# Side-chain preferences of a minibinder against a putative acyltransferase

The target was a putative acyltransferase from Nitrosomonadales, with the sequence: MTAKFNIEQLHWQSPKQAMLKALREQVFIIEQSVPEYIEWDEYDESAIHLLALDDVQQAIGCARILLERGRVGRMGVLKAWRGKGVGYALLMEAIAICKAQGLTQLQLSSQTHAIQFYEKAGFVVTSDAYIDANIWHKDMVLKWG

Its binding site combined helices, strands and loops, offering both hydrophobic surfaces and hydrogen-bonding groups. The 63-residue, two-helix binder began as: QEPIPENADPYSPEFQEFKRQFYAELHRKHEEYRAEMRRQGKEPSDAEFLRKQGISSANNFIF

Computed backbone of the complex, before any changes:
């Protein structure tokens, strides 16, 4: 049976901001060594944020939606919760929110090792490989309207 | 520094060491940039620094 968690939509000013920040710090800054000045950027204040919470209300995953740009990013799942469908659920929720907001597509930049994950959700590659932060990426798009 | 191979295993020790080295060098460059801005009496901009390094506000994905 599946692990129990739910996904909550937040604005940056949410009372749960500290919980979201702690999760992103653990996954991206601590585990992945991303410098703080890269991880925290000006888009956070206007973005829609997603926070996955387990059944005791502990943060286990996150995503960020930039509606004006039609983009999703900052997708992360705590190590102990990986491989349990949390990332896919976050992606599905992001797509649902974008549809409800009137978008007809959603874009992202995928590290090349994660392309298959996004293809499972229907995203298709739309660019040649390119380097960002010294890691190979490709752009991907999902269209529905 | 050369980019990590396209098909590298992201969970391998080699990949993690590559990232550590990249960010260590980026940090050194960032400190130099900030020191130079200070010498010029200018306010440093992390966004400007990242743009000059060819680093976008890239998506990070961990599943």
């Amino acid at each position: 049976m599946t692990a129990k968690f739910n996904i909550e939509q937040l604005h940056w000013q949410s009372p749960k901001q500290a919980m979201l920040k702690a999760l992103r710090e653990q996954v991206f800054i601590i585990e992945q060594s991303v410098p703080e000045y890269i991880e925290w950027d000006e888009y956070d204040e206007s973005a829609i944020h997603l926070l996955a919470l387990d059944d005791v209300q502990q943060a286990i995953g996150c995503a960020r939606i930039l509606l004006e740009r039609g983009r999703v990013g900052r997708m992360g799942v705590l190590k102990a919760w990986r491989g349990k469908g949390v990332g896919y659920a976050l992606l599905m929720e992001a797509i649902a929110i974008c549809k409800a907001q009137g978008l007809t597509q959603l874009q992202l930049s995928s590290q090349t090792h994660a392309i298959q994950f996004y293809e499972k959700a229907g995203f298709v590659v739309t660019s040649d490989a390119y380097i960002d932060a010294n890691i190979w990426h490709k752009d991907m798009v999902l269209k529905w309207g | 520094q050369e980019p990590i191979p396209e098909n590298a295993d992201p969970y391998s020790p080699e990949f993690q060491e590559f990232k550590r080295q990249f960010y260590a060098e980026l940090h050194r460059k960032h400190e130099e940039y900030r020191a130079e801005m200070r010498r010029q009496g200018k306010e440093p901009s992390d966004a400007e620094f990242l743009r000059k390094q060819g680093i976008s506000s890239a998506n990070n994905f961990i599943f």

All structures and binding outcomes here came from a model, and none was measured. Each variant was built on the running best. Mutated residues belonged to the binder, and their contact partners to the target.

## 1. Position 27

Histidine 27, which grazed target Tyr37 from the first helix, was changed to threonine. Predicted engagement intensified greatly, and the variant became the running best. Thr27 packed against Tyr37 and hydrogen-bonded to it through both side chain and backbone, suggesting that a small polar residue let the ring approach closely.

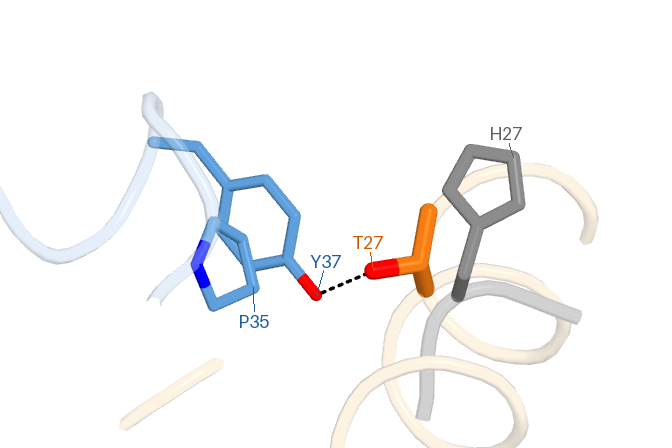
Histidine 27 (old side chain, gray) to threonine (new, orange), with target Pro35 and Tyr37 (blue). Each close-up shows one of several predicted models, with close polar atoms joined by dashes; the text goes by what most predictions agree on, which may be fewer bonds.

## 2. Positions 4, 6 and 57

Three loop mutations came together: isoleucine 4 to proline, glutamate 6 to methionine and serine 57 to alanine. Ile4 had contacted Asn134 and Trp136, Glu6 Thr112 and Trp136, and Ser57 Asp41 and Arg74. The mutant was expected to bind more avidly and was carried forward. Met6 added packing against Ala129, perhaps offsetting lost hydrogen bonds to Asn134 and Asp41, though no mutation could be credited alone.

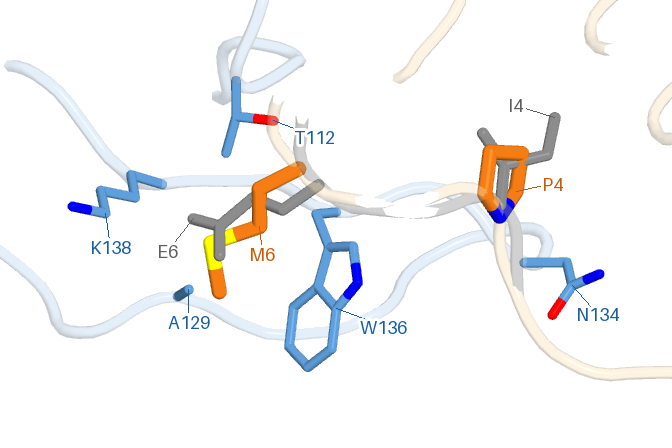
Isoleucine 4 to proline and glutamate 6 to methionine, with target Thr112, Ala129 and Trp136.

## 3. Positions 23 and 55

Tyrosine 23, lying against target Ser33, Val34, Pro35 and Ile38, was changed to valine, and isoleucine 55, against Ala133, to tyrosine. The variant was predicted to bind far less strongly and was discarded. No reliable complex emerged, so loss of the broad aromatic contact remained only a possible cause.

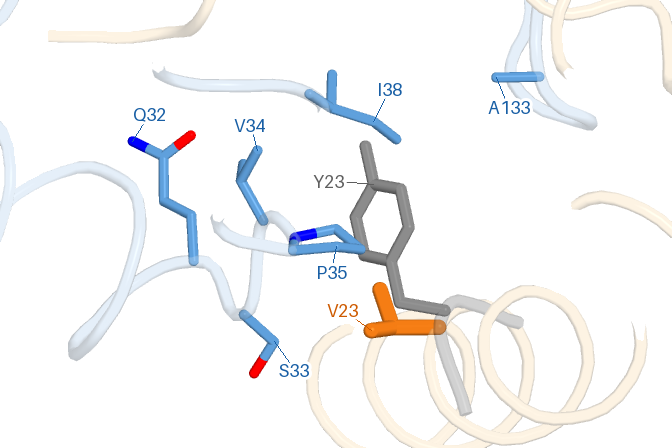
Tyrosine 23 to valine, with target Ser33, Val34, Pro35 and Ile38.

## 4. Position 49

Phenylalanine 49, brushing Tyr37 from the second helix, was changed to aspartate. Modelled binding became far looser, and phenylalanine stayed. Asp49 made no lasting contact, and binder Thr27 lost its hold on Tyr37, so the hydrophobic ring probably supported that interaction indirectly.

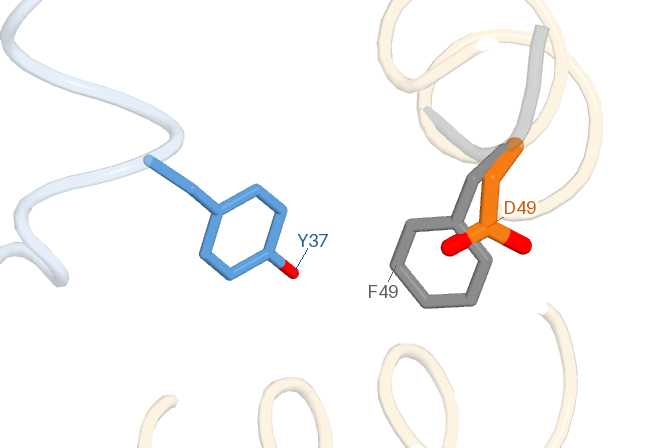
Phenylalanine 49 to aspartate, with target Tyr37.

## 5. Positions 55, 61 and 62

The C-terminal loop was changed from isoleucine 55 to leucine, phenylalanine 61 to isoleucine and isoleucine 62 to valine. Ile55 had touched Ala133, Phe61 had grazed Tyr118 and nearby residues, and Ile62 had packed against Val27, Phe28, Gln32 and Arg82. Predicted engagement faded, and the variant was dropped. Val62 kept only a backbone bond to Met75, suggesting that the smaller side chains underfilled this region.

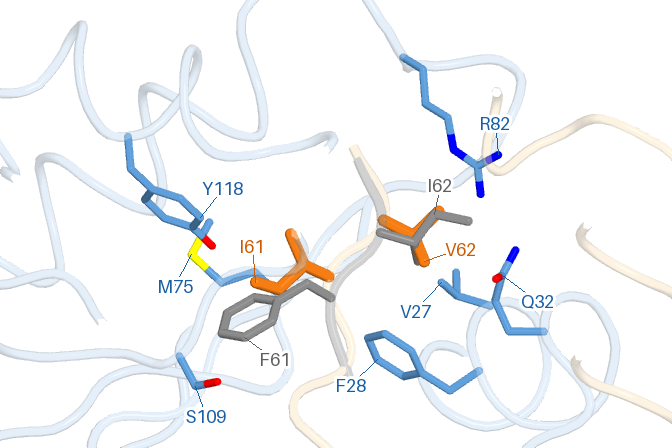
Phenylalanine 61 to isoleucine and isoleucine 62 to valine, with target Phe28, Met75 and Tyr118.

## 6. Positions 19, 26 and 59

Lysine 19, contacting Gln32 and Ile135, was changed to asparagine; leucine 26, grazing Tyr37 and Ile38, to methionine; and asparagine 59, against His137, to phenylalanine. The mutant was expected to bind less avidly and was set aside. Phe59 moved to Ile38 and Ala133, Asn19 lacked the Ile135 contact, and binder Thr27 released Tyr37; any of these could have contributed.

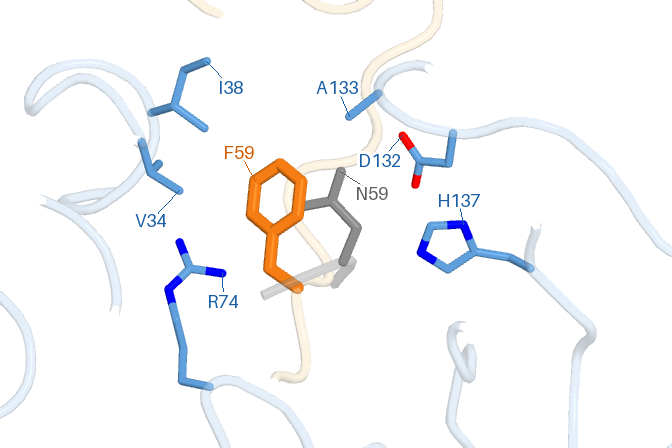
Asparagine 59 to phenylalanine, with target Ile38, Ala133 and His137.

## 7. Positions 18 and 59

Phenylalanine 18, then without a stable contact, was changed to histidine, and asparagine 59, against His137, to serine. The variant bound more strongly in the model and became the running best. Ser59 hydrogen-bonded to His137, His18 grazed Asn134, and binder Lys19 gained a bond to the Gln32 backbone. The added bonds plausibly helped, although neither mutation was tested alone.

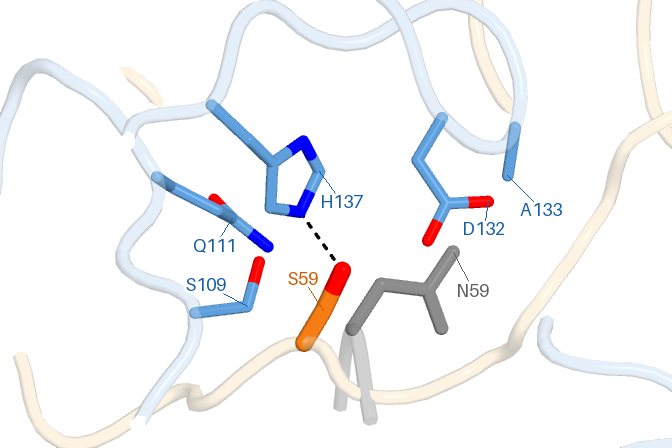
Asparagine 59 to serine, with target Asp132 and His137.

## 8. Positions 22 and 55

Phenylalanine 22, against Ala133 and Asn134, was changed to histidine, and isoleucine 55, against Ala133, to methionine. Computed binding became far looser, and neither was kept. Both retained their partners, so direct contacts explained little, although binder Lys19, Leu50 and Ala57 each lost an interaction.

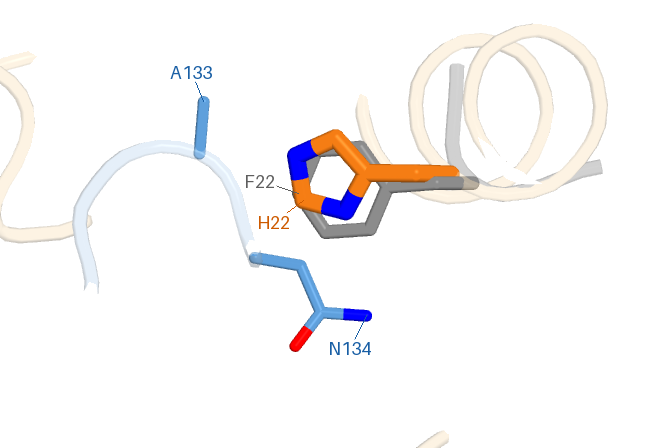
Phenylalanine 22 to histidine, with target Ala133 and Asn134.

## 9. Positions 16 and 54

Glutamine 16, grazing Glu31 and Gln32, was changed to phenylalanine, and glycine 54, grazing Asp132, to lysine. Predicted engagement remained about steady, and the running best stood. Both contacts stayed marginal, as might be expected at the interface rim.

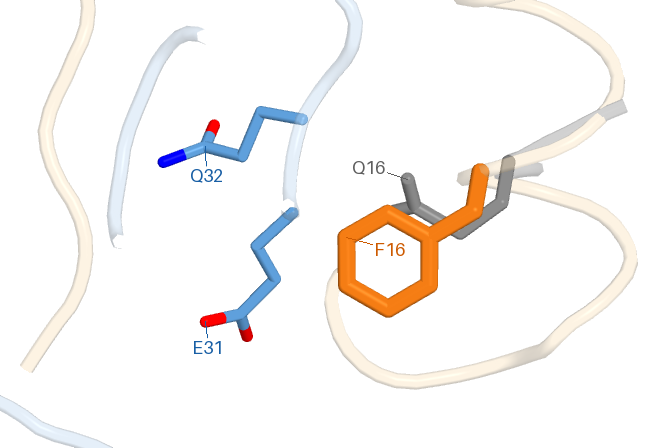
Glutamine 16 to phenylalanine, with target Glu31 and Gln32.

## 10. Positions 49 and 63

Phenylalanine 49, brushing Tyr37, was changed to arginine, and phenylalanine 63, against Ala114 and Phe117, to tyrosine. The mutant was expected to bind less avidly and was discarded. Tyr63 gained hydrogen bonds to His113 and Ala114, but Arg49 found no stable partner and binder Thr27 lost its bonds to Tyr37. The resemblance to variant 4 pointed toward position 49.

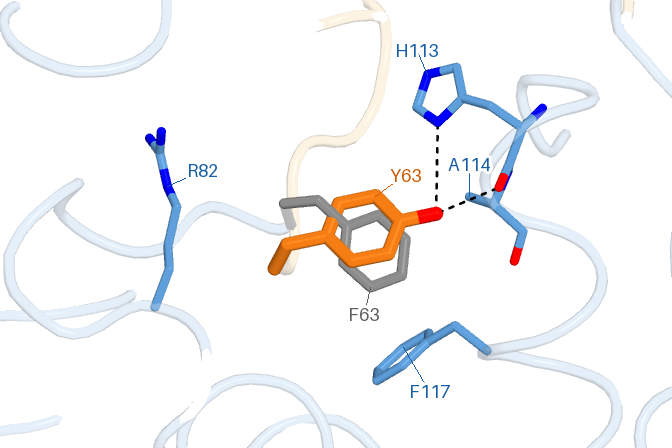
Phenylalanine 63 to tyrosine, with target His113, Ala114 and Phe117.

## 11. Position 60

Asparagine 60, which touched Met75 and bonded to the Arg74 backbone, was changed to serine. The variant was predicted to bind about as strongly as the running best, which was retained. Ser60 lay against Phe28 instead, apparently an even exchange.

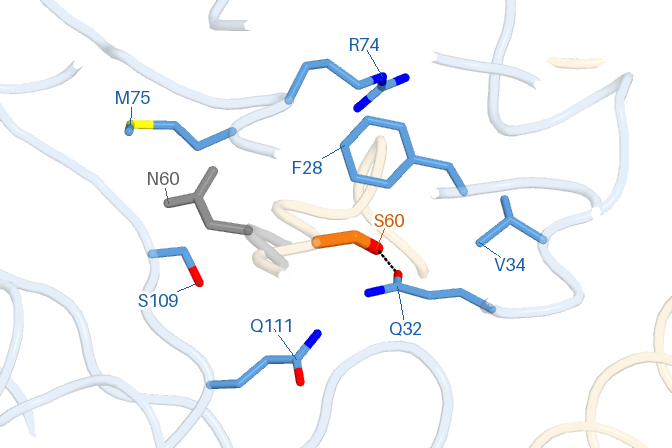
Asparagine 60 to serine, with target Phe28, Arg74 and Met75.

## 12. Positions 2, 6 and 23

Glutamate 2, grazing Asn134, was changed to aspartate; methionine 6, contacting Thr112, Ala129 and Trp136, to phenylalanine; and tyrosine 23, spanning Ser33 to Pro35, Ile38 and Ala133, to asparagine. Modelled binding loosened greatly, and the variant was dropped. Asp2 and Phe6 kept their partners, whereas Asn23 lost Val34, Ile38 and Ala133, and binder Thr27 left Tyr37. Removing the tyrosine ring again seemed the likeliest cause.

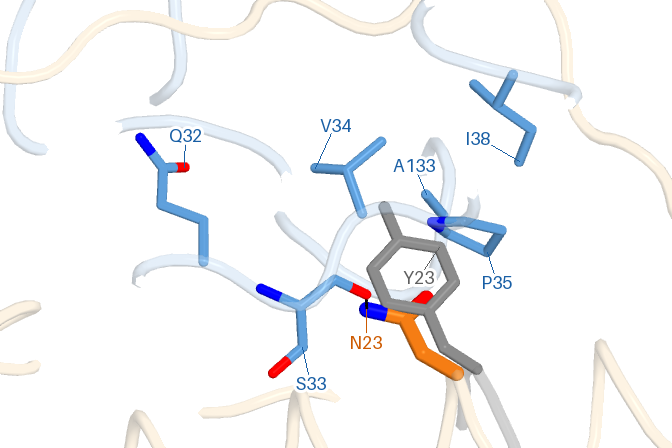
Tyrosine 23 to asparagine, with target Val34, Ile38 and Ala133.

## 13. Position 50

Leucine 50, against Tyr37 and Ile38, was changed to proline. Predicted engagement faded, so leucine stayed. Pro50 reached only Ile38 and, lacking a backbone amide hydrogen, may also have disturbed the second helix.

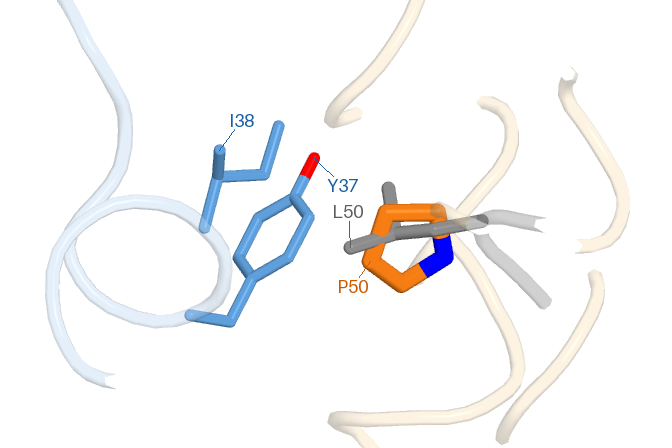
Leucine 50 to proline, with target Tyr37 and Ile38.

## 14. Positions 22, 26 and 58

Phenylalanine 22, against Ala133 and Asn134, was changed to asparagine; leucine 26, grazing Tyr37 and Ile38, to tryptophan; and alanine 58, grazing Arg74, Ser109 and Asp132, to glutamine. The mutant was expected to bind far less avidly and was rejected. Asn22 bonded to Asn134 but gave up Ala133, which Trp26 now touched, while Gln58 made only glancing contacts. This rearrangement perhaps replaced the phenyl ring poorly.

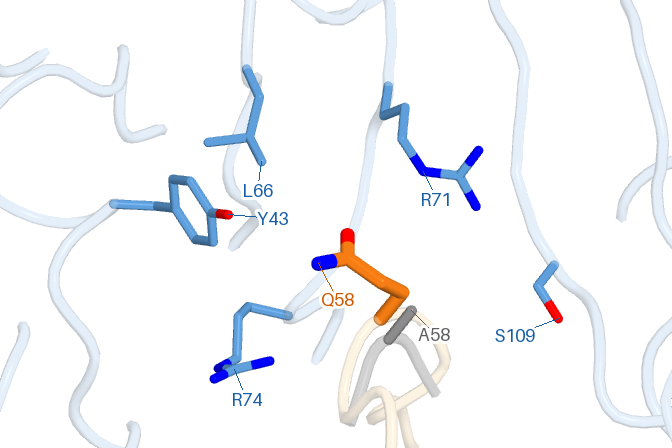
Alanine 58 to glutamine, with target Tyr43, Leu66 and Arg74.

## 15. Position 61

Phenylalanine 61, against Gln32 and Gln111, was changed to tryptophan. The variant bound about as strongly in the model and was not adopted. Trp61 added Phe28 packing and backbone bonds to Met75 and Gly76, suggesting room for a larger ring but no advantage from it.

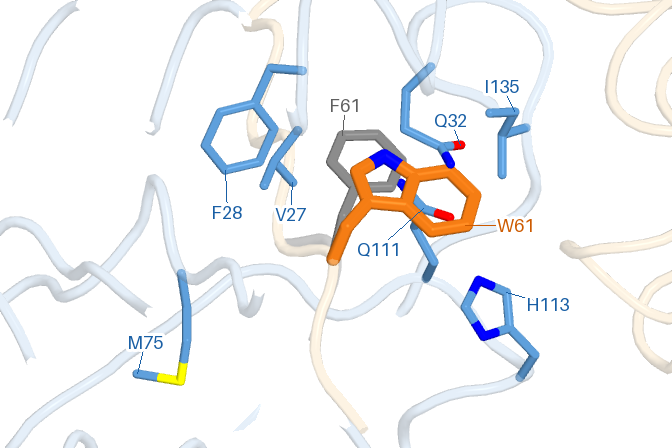
Phenylalanine 61 to tryptophan, with target Phe28, Gln32 and Gln111.

## 16. Position 27

Threonine 27, hydrogen-bonded to Tyr37, was changed to tryptophan. Computed binding became far looser, and threonine remained. Trp27 still touched Tyr37 but made no hydrogen bond to it, and binder Leu50 lost its Tyr37 packing, consistent with crowding by a bulky ring.

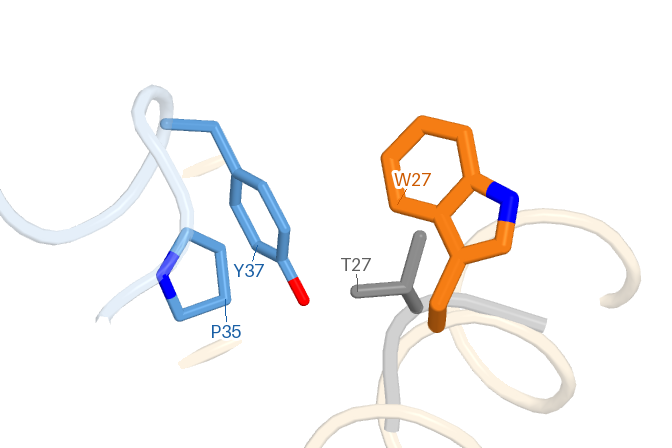
Threonine 27 to tryptophan, with target Pro35 and Tyr37.

## 17. Position 63

Phenylalanine 63, against Ala114 and Phe117, was changed to tyrosine, this time alone. Predicted engagement held roughly steady, and phenylalanine was retained. Tyr63 kept both contacts, further implicating binder Arg49 in variant 10.

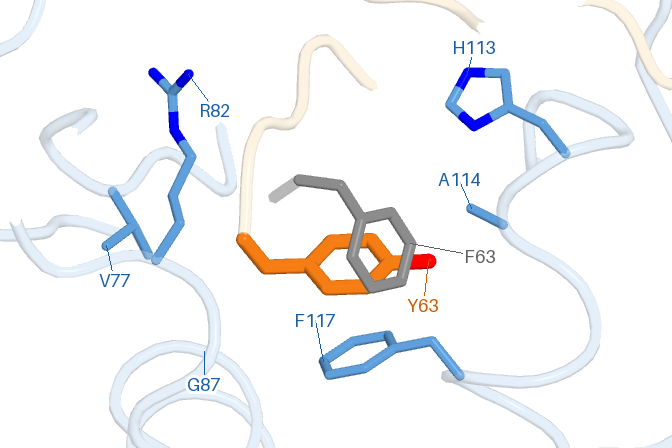
Phenylalanine 63 to tyrosine, with target Ala114 and Phe117.

## 18. Positions 55 and 59

Isoleucine 55, against Ala133, was changed to methionine, and serine 59, bonded to His137, to phenylalanine. The mutant was expected to bind less avidly and was set aside. Met55 kept Ala133, whereas Phe59 traded His137 for Ile38, possibly a poor substitute for the hydrogen bond.

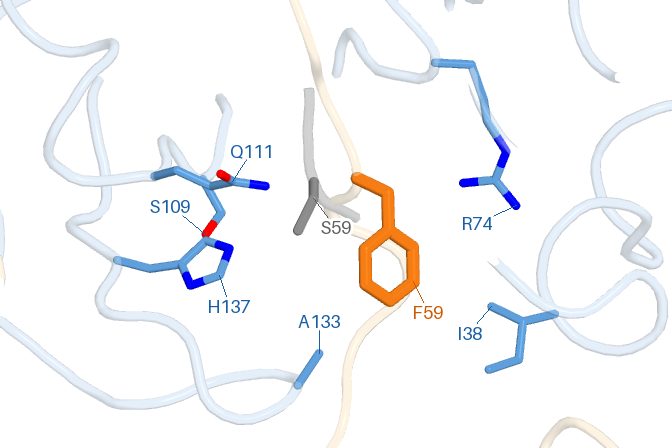
Serine 59 to phenylalanine, with target Ile38 and His137.

## 19. Positions 23 and 59

Tyrosine 23, covering the patch around Pro35, was changed to isoleucine, and serine 59, bonded to His137, to tyrosine. The variant was predicted to bind far less strongly and was discarded. Ile23 reached only Pro35, and Tyr59 left His137 for Val34 and Ala133; both losses may have mattered.

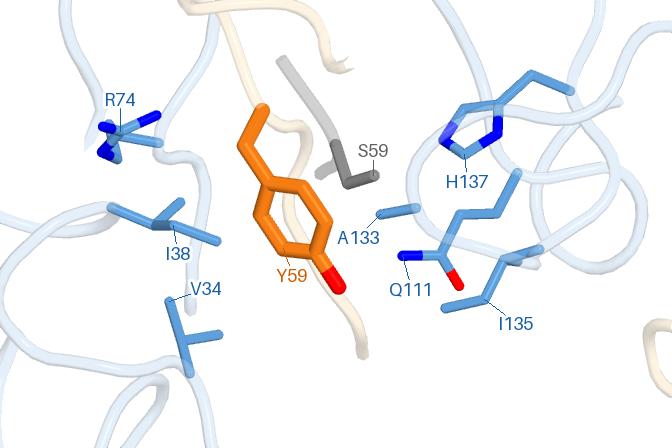
Serine 59 to tyrosine, with target Val34, Ala133 and His137.

## The resulting design and the target's preferences

Variant 7, which included the mutations of variants 1 and 2, was best overall, with a confidently modelled interface and far stronger predicted binding than the start. Its sequence was: QEPPPMNADPYSPEFQEHKRQFYAELTRKHEEYRAEMRRQGKEPSDAEFLRKQGISAASNFIF

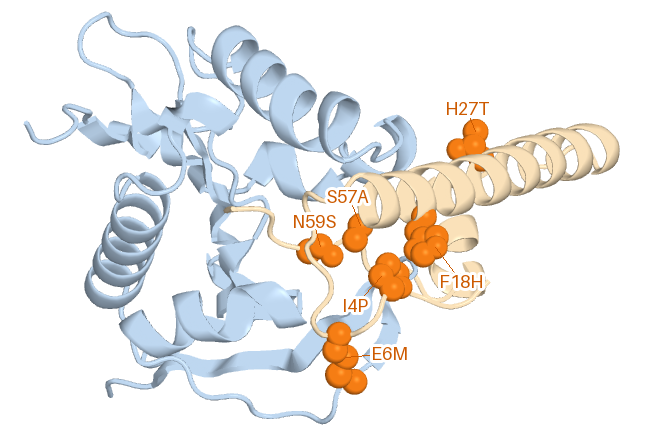
The final complex, with the target pale blue, the binder pale orange and the changed side chains as orange spheres.

The predictions favored surrounding target Tyr37 with a small hydrogen-bonding threonine at binder position 27, leucine at 50 and a supporting phenylalanine at 49. Combined mutations suggested, less directly, large aromatics at 22 and 23 for the target loops around Ala133 and Pro35, isoleucine at 55 and 62, and serine at 59 facing target His137. Binder Pro4, Met6, His18 and Ala57 were likewise favored only in combination. Positions 16, 54 and 60 tolerated the changes tried, and 61 and 63 accepted other aromatics. The predictions disfavored bulk at 27, charge at 49, proline at 50, and variants with smaller residues at 22 or 23 or aromatics at 59.